User: The target is a head-tail connector protein from Bacteroidales.

Target sequence: MAAYTNLGQFQKHLEIDYLETGDEAYLQLLLDASESRIEKEINQPFTEFVDADGKLDPSLVAAILIFGGTLYANREAVAYADVKPVPFTLKFLIQPYIKYT

Starting antibody Fv, numbered sequentially along each chain: VH: EVQLQESGPSLVKPSQTLSLTCSVTGDSRTNRDWSWIRKFPGNKLEYMGYITYDGDTYYHPSLKSRISITRDTSKNQHYLQLSSVTTEDTATYYCANVLGDYWGEGTLVTVSA VL: DIVLTQSPATLSVTPGDSVSLSCRASQSVDILFHWYQQKSHESPRLLIKYITYRQSGIPSRFSGSGSGTDFTLSINSVETEDFGMYFCQQLNSLPFTFGGGTKLEIK

Here is the predicted structure of the unmutated complex.
């Protein structure tokens, strides 16, 4: 379940005018997988980057939508989200939020 | 708050190397990606290149043989060198972070004999 | 290279008017699309990032919209401090590019 992004944002990003119910469920799973992957990439919880209204920082939202879009564009299985390389331009979005160990 | 300031000569002769410094203050994060942008007379903006937090560089193809972007993380500075300048390199030069949240004040560099 | 074409080149308005500035990309651009304002003798100032996200401190009269190749910056009830140059930028693919700008001036 995507906690910080919503299907409407993702649908608009993908430029999809109409979703059938089965497609809706698939897009939601991609969005959930993308949120999980970006959180792993920054190595700290998204709760560190929410504002007073509980909204996640826009750079991280953009990263989630971009990565989810790459999964959608290739019609990839949701499990692939854990191993897919992050696109080069997305690294600029997340770099300021990465916690190094 | 994060502030960027360009410094360097305002006048450079043709065939010389233009060297500029960007100094960053007020930034608690040391792992940022930095860029150089220039604005020509007539309001045309050109993205010249960037240097990543770990030292990778990108240069605009039209500049690749003449441009070098480097950094000194201990001084919170990054540098632009543009060799073999001509009058067509006359522009206002800006440093900025790659995502464009922070920009320096800009410095006009005139290339003239 | 992705070419960003801004129109109109100059927009003359009276304070209080509402306006829309257009930026058209030569090929589809993803979310990494920004709008900047540049007033005379100042550096560019980020207004809108990621198509629709207003930067902190930017008045609510500014908004961004669009997708694909067509993007719009809207200013509701233009104020005198809004006059100046406006540029769009894409960071979807290298080289990163800017539009040619729209000059917003007082009629």
């Amino acid at each position: 379940m995507a906690a910080y992004t919503n299907l409407g944002q993702f649908q608009k990003h993908l430029e999809i005018d109409y979703l059938e119910t089965g497609d809706e469920a698939y897009l939601q799973l991609l969005l959930d997988a993308s949120e999980s992957r970006i959180e792993k990439e920054i190595n700290q919880p998204f709760t560190e980057f929410v504002d007073a209204d509980g909204k996640l920082d826009p750079s991280l939202v953009a990263a989630i939508l971009i990565f989810g879009g790459t999964l959608y564009a290739n019609r990839e299985a949701v499990a692939y989200a854990d191993v897919k390389p992050v696109p080069f331009t997305l690294k600029f979005l997340i770099q300021p939020y990465i916690k190094y160990t | 708050e994060v502030q960027l300031q360009e410094s360097g000569p305002s006048l450079v002769k043709p065939s010389q190397t233009l060297s500029l410094t960007c100094s960053v203050t007020g930034d608690s994060r040391t792992n940022r990606d930095w860029s150089w942008i220039r604005k020509f007379p007539g309001n045309k903006l050109e993205y010249m290149g960037y240097i990543t937090y770990d030292g990778d560089t990108y240069y605009h193809p039209s500049l690749k043989s003449r441009i070098s972007i480097t950094r000194d993380t201990s001084k919170n500075q990054h540098y632009l060198q543009l060799s073999s300048v001509t009058t067509e390199d006359t522009a206002t030069y800006y440093c900025a972070n790659v995502l464009g949240d922070y920009w320096g004040e800009g410095t006009l560099v005139t290339v003239s004999a | 290279d992705i070419v960003l074409t801004q129109s109109p080149a100059t927009l003359s308005v009276t304070p209080g008017d509402s306006v829309s500035l257009s930026c058209r990309a030569s090929q589809s651009v993803d979310i990494l699309f920004h709008w900047y304002q540049q007033k005379s003798h100042e550096s560019p100032r980020l207004l809108i990032k990621y198509i629709t996200y207003r930067q902190s401190g930017i008045p609510s009269r500014f908004s961004g919209s669009g997708s694909g190749t067509d993007f719009t910056l809207s200013i509701n009830s233009v104020e005198t401090e809004d006059f100046g140059m406006y540029f769009c930028q894409q960071l979807n693919s290298l080289p990163f590019t800017f539009g040619g700008g729209t000059k917003l001036e007082i009629k």

Expert: All structures and binding outcomes here are computed predictions, not assay results.

User: If the starting design acquires VH L99H, which way does binding move?

Expert: Upward, by prediction. In CDR-H3, Leu99 rests against target Phe92 and Leu93. Histidine sits against target Leu93 and Pro96 and hydrogen-bonds to Ser59 and the Leu93 backbone, so a polar ring may suit this partly polar spot. Other contacts shift too, with VH Thr30 reaching target Phe49 and Tyr97. This becomes the working design.

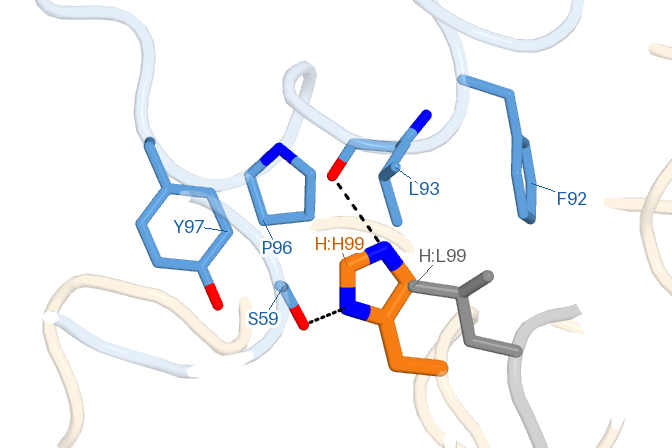
VH L99H, with the old side chain gray, the new one orange and target residues, including Ser59, Leu93 and Pro96, blue. Dashes in these pictures mark polar contacts in a single prediction; a bond that most other predictions lack is treated as absent in the text.

User: Is binding better after VH R29Y + VL S93G, or not?

Expert: No, it's predicted to be far worse. Arg29 in CDR-H1 forms a salt bridge with target Glu48, while Ser93 in CDR-L3 has no stable contact. The variant can't be placed reliably on the target. Losing the charge pair may matter, but neither change is tested alone.

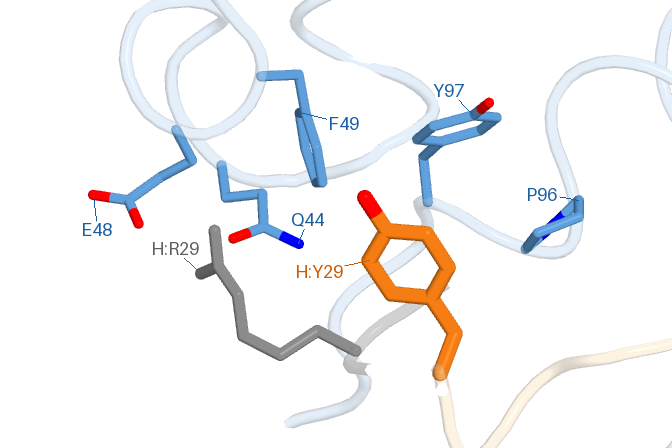
VH R29Y near target Glu48, Phe49 and Tyr97.

User: What's the verdict on VL I31M + VL K49L?

Expert: Unfavourable, with much weaker predicted binding. Ile31 in CDR-L1 nestles against target His13, Ala62 and Ile66; methionine keeps these and adds Leu65. VL framework position 49 only grazes target Pro58 and Ser59 with either residue. The contacts don't explain the drop.

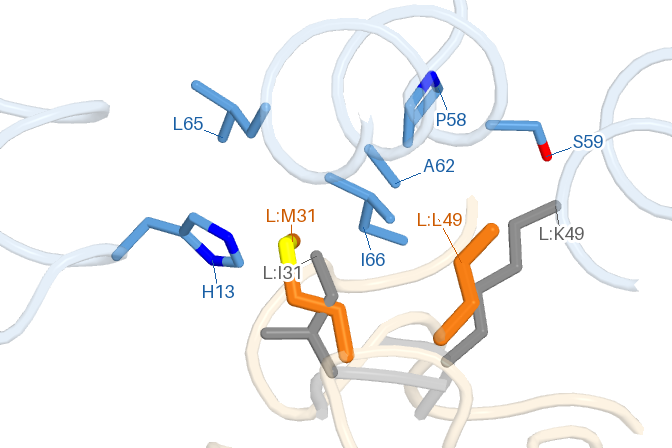
VL I31M + VL K49L near target His13, Pro58, Ser59, Ala62 and Ile66.

User: Does the VL N92D variant show enhanced affinity over the working design?

Expert: No, computed affinity is diminished. This CDR-L3 position brushes target Thr89 before and after, and VL Asp30 even regains a hydrogen bond to target His13. The added negative charge may be costly, but the contacts show no clear cause.

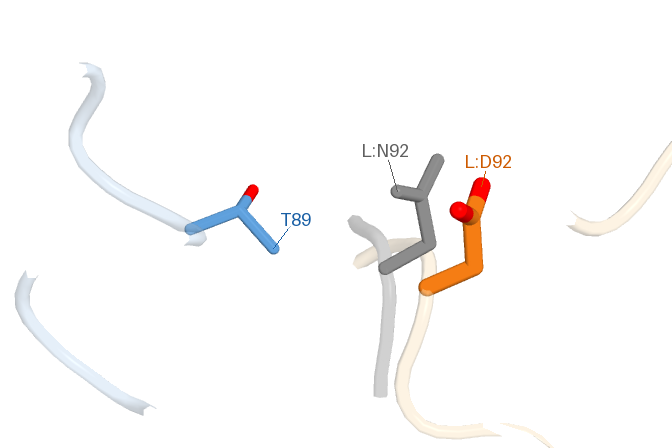
VL N92D beside target Thr89.

User: Would swapping the working design for VH T30Y + VL I31V improve our hit?

Expert: No, the prediction is a large setback. VH Thr30 lies against target Phe49 and Tyr97, and VL Ile31 against target His13, Ala62 and Ile66. No dependable binding arrangement emerges for the variant. Tyrosine may crowd its site or valine leave a gap; their effects can't be separated.

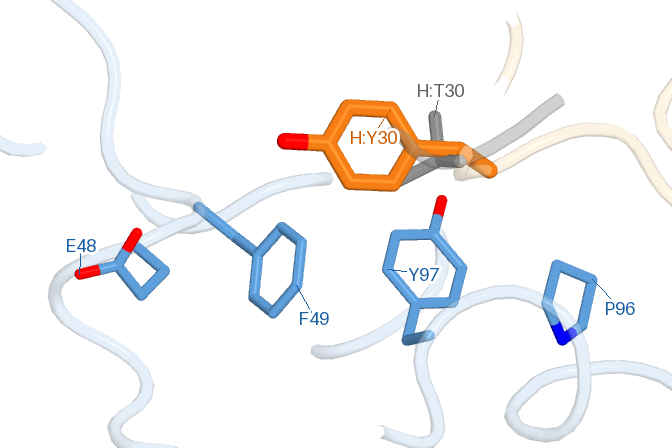
VH T30Y near target Phe49, Pro96 and Tyr97.

User: Does VH R29K + VH R32M undermine what the working design does well?

Expert: No, predicted binding keeps pace. In CDR-H1, Lys29 preserves the salt bridge to target Glu48, suggesting either positive side chain serves. Met32 loses arginine's hydrogen bond to the target Ile98 backbone, but VH Asn31 picks one up. Neither change is kept.

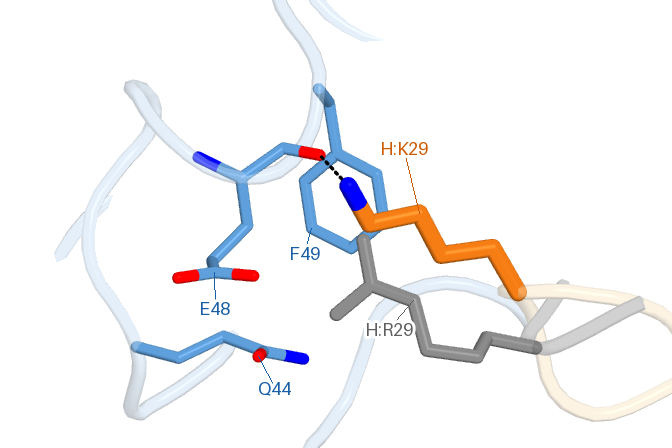
VH R29K near target Gln44, Glu48 and Phe49.

User: Suppose the working design acquires VH R32N. Where does binding go?

Expert: Probably nowhere; the prediction stays flat. Again the bond from VH Arg32 to target Ile98 disappears, while VH Asn31 bonds to the backbones of target Pro96 and Ile98. That neighbour seems to compensate. The working design retains arginine.

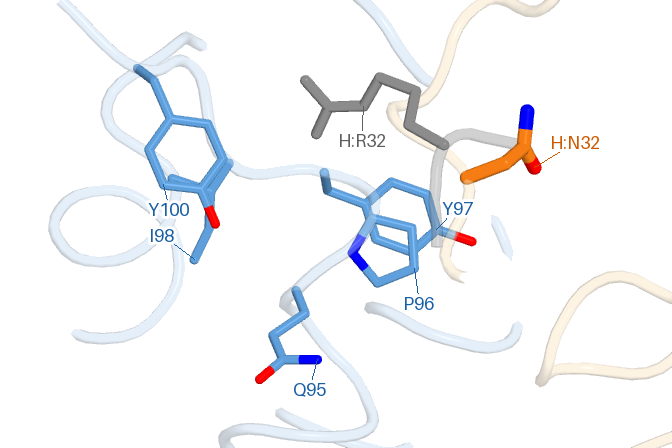
VH R32N near target Pro96, Ile98 and Tyr100.

User: Is binding better after VL S93I, or not?

Expert: Not better; it's modelled as about the same. Neither serine nor isoleucine holds a lasting contact from this CDR-L3 position, so the extra hydrophobic bulk apparently finds no partner. Serine stays.

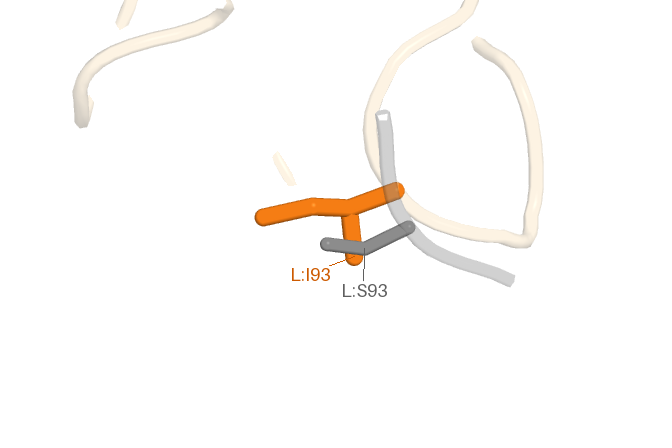
VL S93I, with no target residue close enough to draw.

User: What's the verdict on VH T30G?

Expert: Unfavourable, with weaker binding expected. Threonine leans on target Phe49 and Tyr97, whereas glycine only skims them and Pro96. Removing the side chain probably sacrifices packing and may loosen CDR-H1.

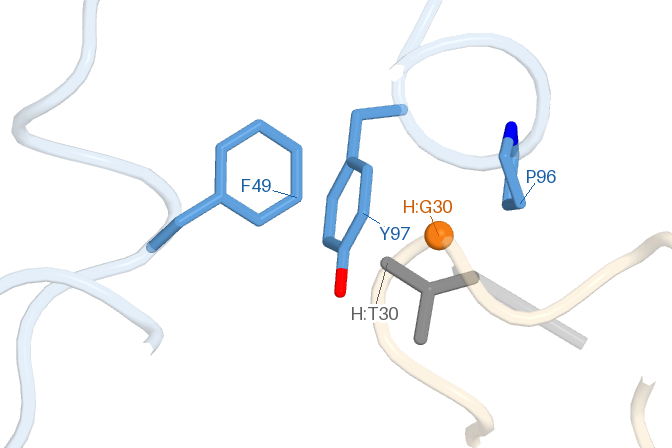
VH T30G beside target Phe49, Pro96 and Tyr97.

User: Does VL I31N enhance affinity over the working design?

Expert: No, predicted affinity falls sharply, and no trustworthy complex emerges. Isoleucine covers a largely nonpolar helical patch at target His13, Ala62 and Ile66. Asparagine is similar in size but polar, and burying its amide there is probably costly.

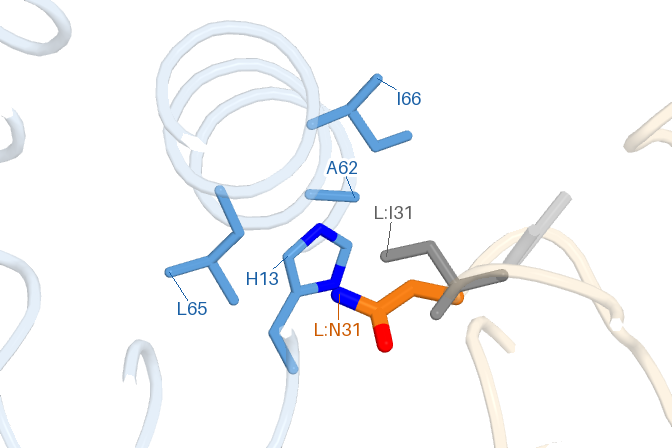
VL I31N near target His13, Ala62, Leu65 and Ile66.

User: Would switching to the VL Y53R variant improve our hit?

Expert: No, it's a major predicted setback. Tyr53 in CDR-L2 lies against target Pro58, and with arginine the antibody's placement becomes uncertain. Aromatic rings pair well with proline, a fit that a flexible, charged chain may not reproduce.

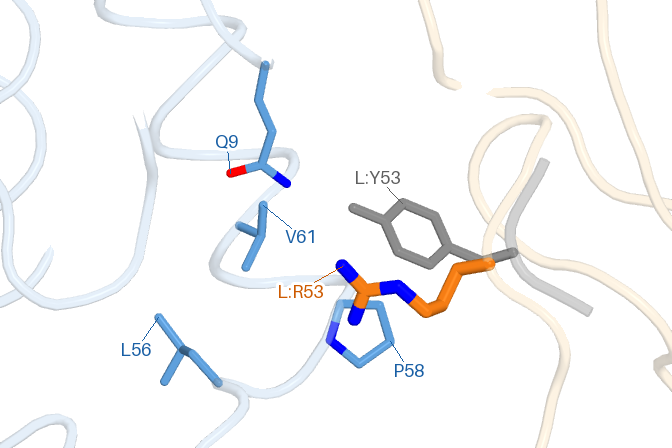
VL Y53R near target Gln9, Pro58 and Val61.

User: Does VL L32R + VL S93E undermine the working design?

Expert: Yes, severely, in the prediction. Leu32 in CDR-L1 meets target Ile66 and Leu93, while VL Ser93 has no regular partner. The variant has no convincing bound structure. Arginine's charge on that hydrophobic patch is the likelier cause, though glutamate could contribute.

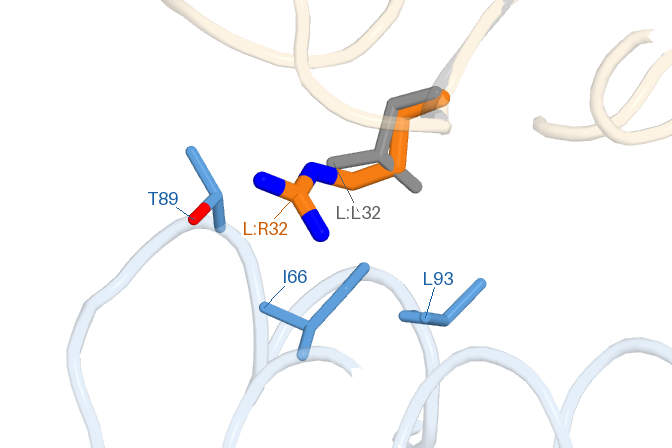
VL L32R, laid onto the working design's pose, near target Ile66, Thr89 and Leu93.

User: If the working design acquires VL L94I, which way does binding move?

Expert: Upward, the prediction says. Both side chains contact target Phe88 from CDR-L3. Elsewhere, VH Asn31 gains hydrogen bonds to the backbones of target Gln95 and Pro96, while VH Thr30 leaves target Phe49. Isoleucine's different branching may seat the antibody better, though the local contact alone doesn't explain the gain. The change is carried forward.

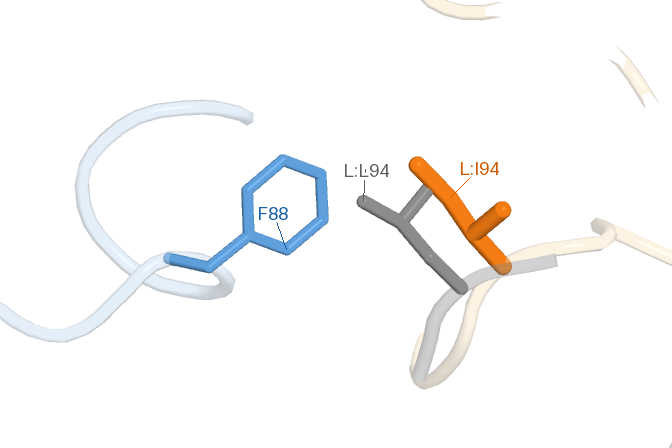
VL L94I beside target Phe88.

User: Is binding better after VH V98M + VL L91V, or not?

Expert: Better, yes, as modelled. In CDR-H3, Val98 touches only target Phe92, while the longer methionine also reaches Gln95 and Pro96. In CDR-L3, Val91 keeps leucine's contact with target Phe92. VH Asp33 and Asp54 gain hydrogen bonds to target Gln95 and Tyr100 respectively, though VH His99 loses its bond to target Ser59. Methionine's reach may help, but the credit belongs to the pair, and both join the working design.

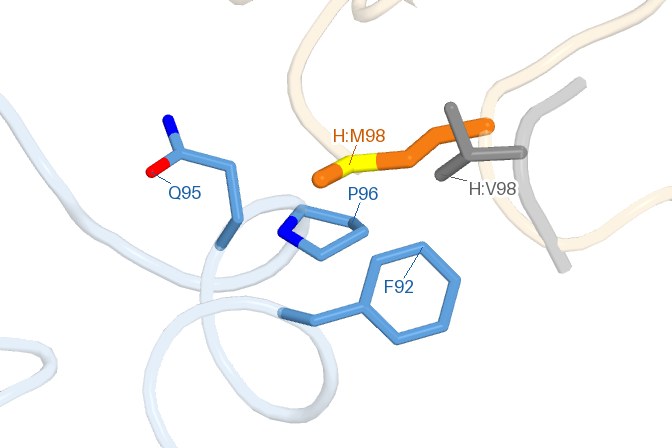
VH V98M beside target Phe92, Gln95 and Pro96.

User: What's the verdict on VL Y50S + VL I94D?

Expert: Unfavourable, with far weaker computed binding. Tyr50 in CDR-L2 spans target Pro58, Ser59, Ala62 and Leu93 and hydrogen-bonds to Ser59; serine scarcely reaches Pro58 and Ala62. VL Asp94 gives up isoleucine's contact with target Phe88. Either loss of packing could account for the decline, so the blame can't be divided.

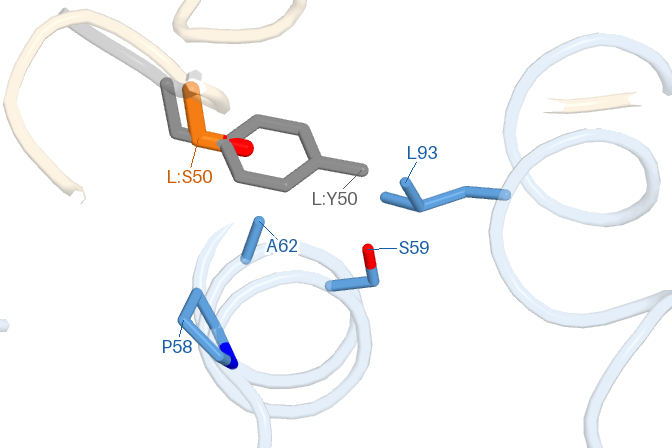
VL Y50S near target Pro58, Ser59, Ala62 and Leu93.

User: Which design comes out best overall?

Expert: The one carrying VH V98M + VH L99H + VL L91V + VL L94I, predicted to bind far better than the start, with a confidently modelled interface.

Its sequence: VH: EVQLQESGPSLVKPSQTLSLTCSVTGDSRTNRDWSWIRKFPGNKLEYMGYITYDGDTYYHPSLKSRISITRDTSKNQHYLQLSSVTTEDTATYYCANMHGDYWGEGTLVTVSA VL: DIVLTQSPATLSVTPGDSVSLSCRASQSVDILFHWYQQKSHESPRLLIKYITYRQSGIPSRFSGSGSGTDFTLSINSVETEDFGMYFCQQVNSIPFTFGGGTKLEIK

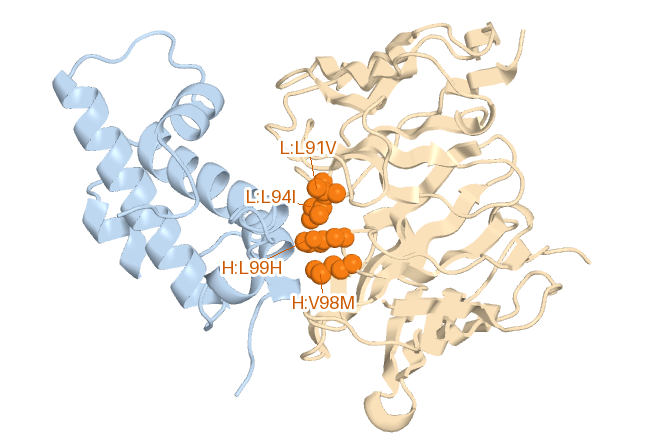
The whole final complex, with the target pale blue, the antibody pale orange and side chains that differ from the start as orange spheres.

User: What does this target want from a binder?

Expert: The predictions favour hydrophobic and aromatic coverage of its helices. VL Ile31 and Leu32 cover the patch around target Ile66, VL Tyr50 and Tyr53 meet target Pro58, and isoleucine outperforms leucine at VL position 94 against target Phe88. Around target Phe92 through Pro96, they favour histidine's polar ring at VH position 99, and VH Met98 together with VL Val91.

In CDR-H1, they support a positive residue at position 29 facing target Glu48, and threonine over glycine at 30. VH position 32 tolerates methionine or asparagine, and VL position 93 isoleucine, without gain.

They argue against polar or charged replacements at the hydrophobic VL contacts, trimming side chains that span a patch, and aspartate at VL position 92. Extra contacts alone don't guarantee stronger predicted binding.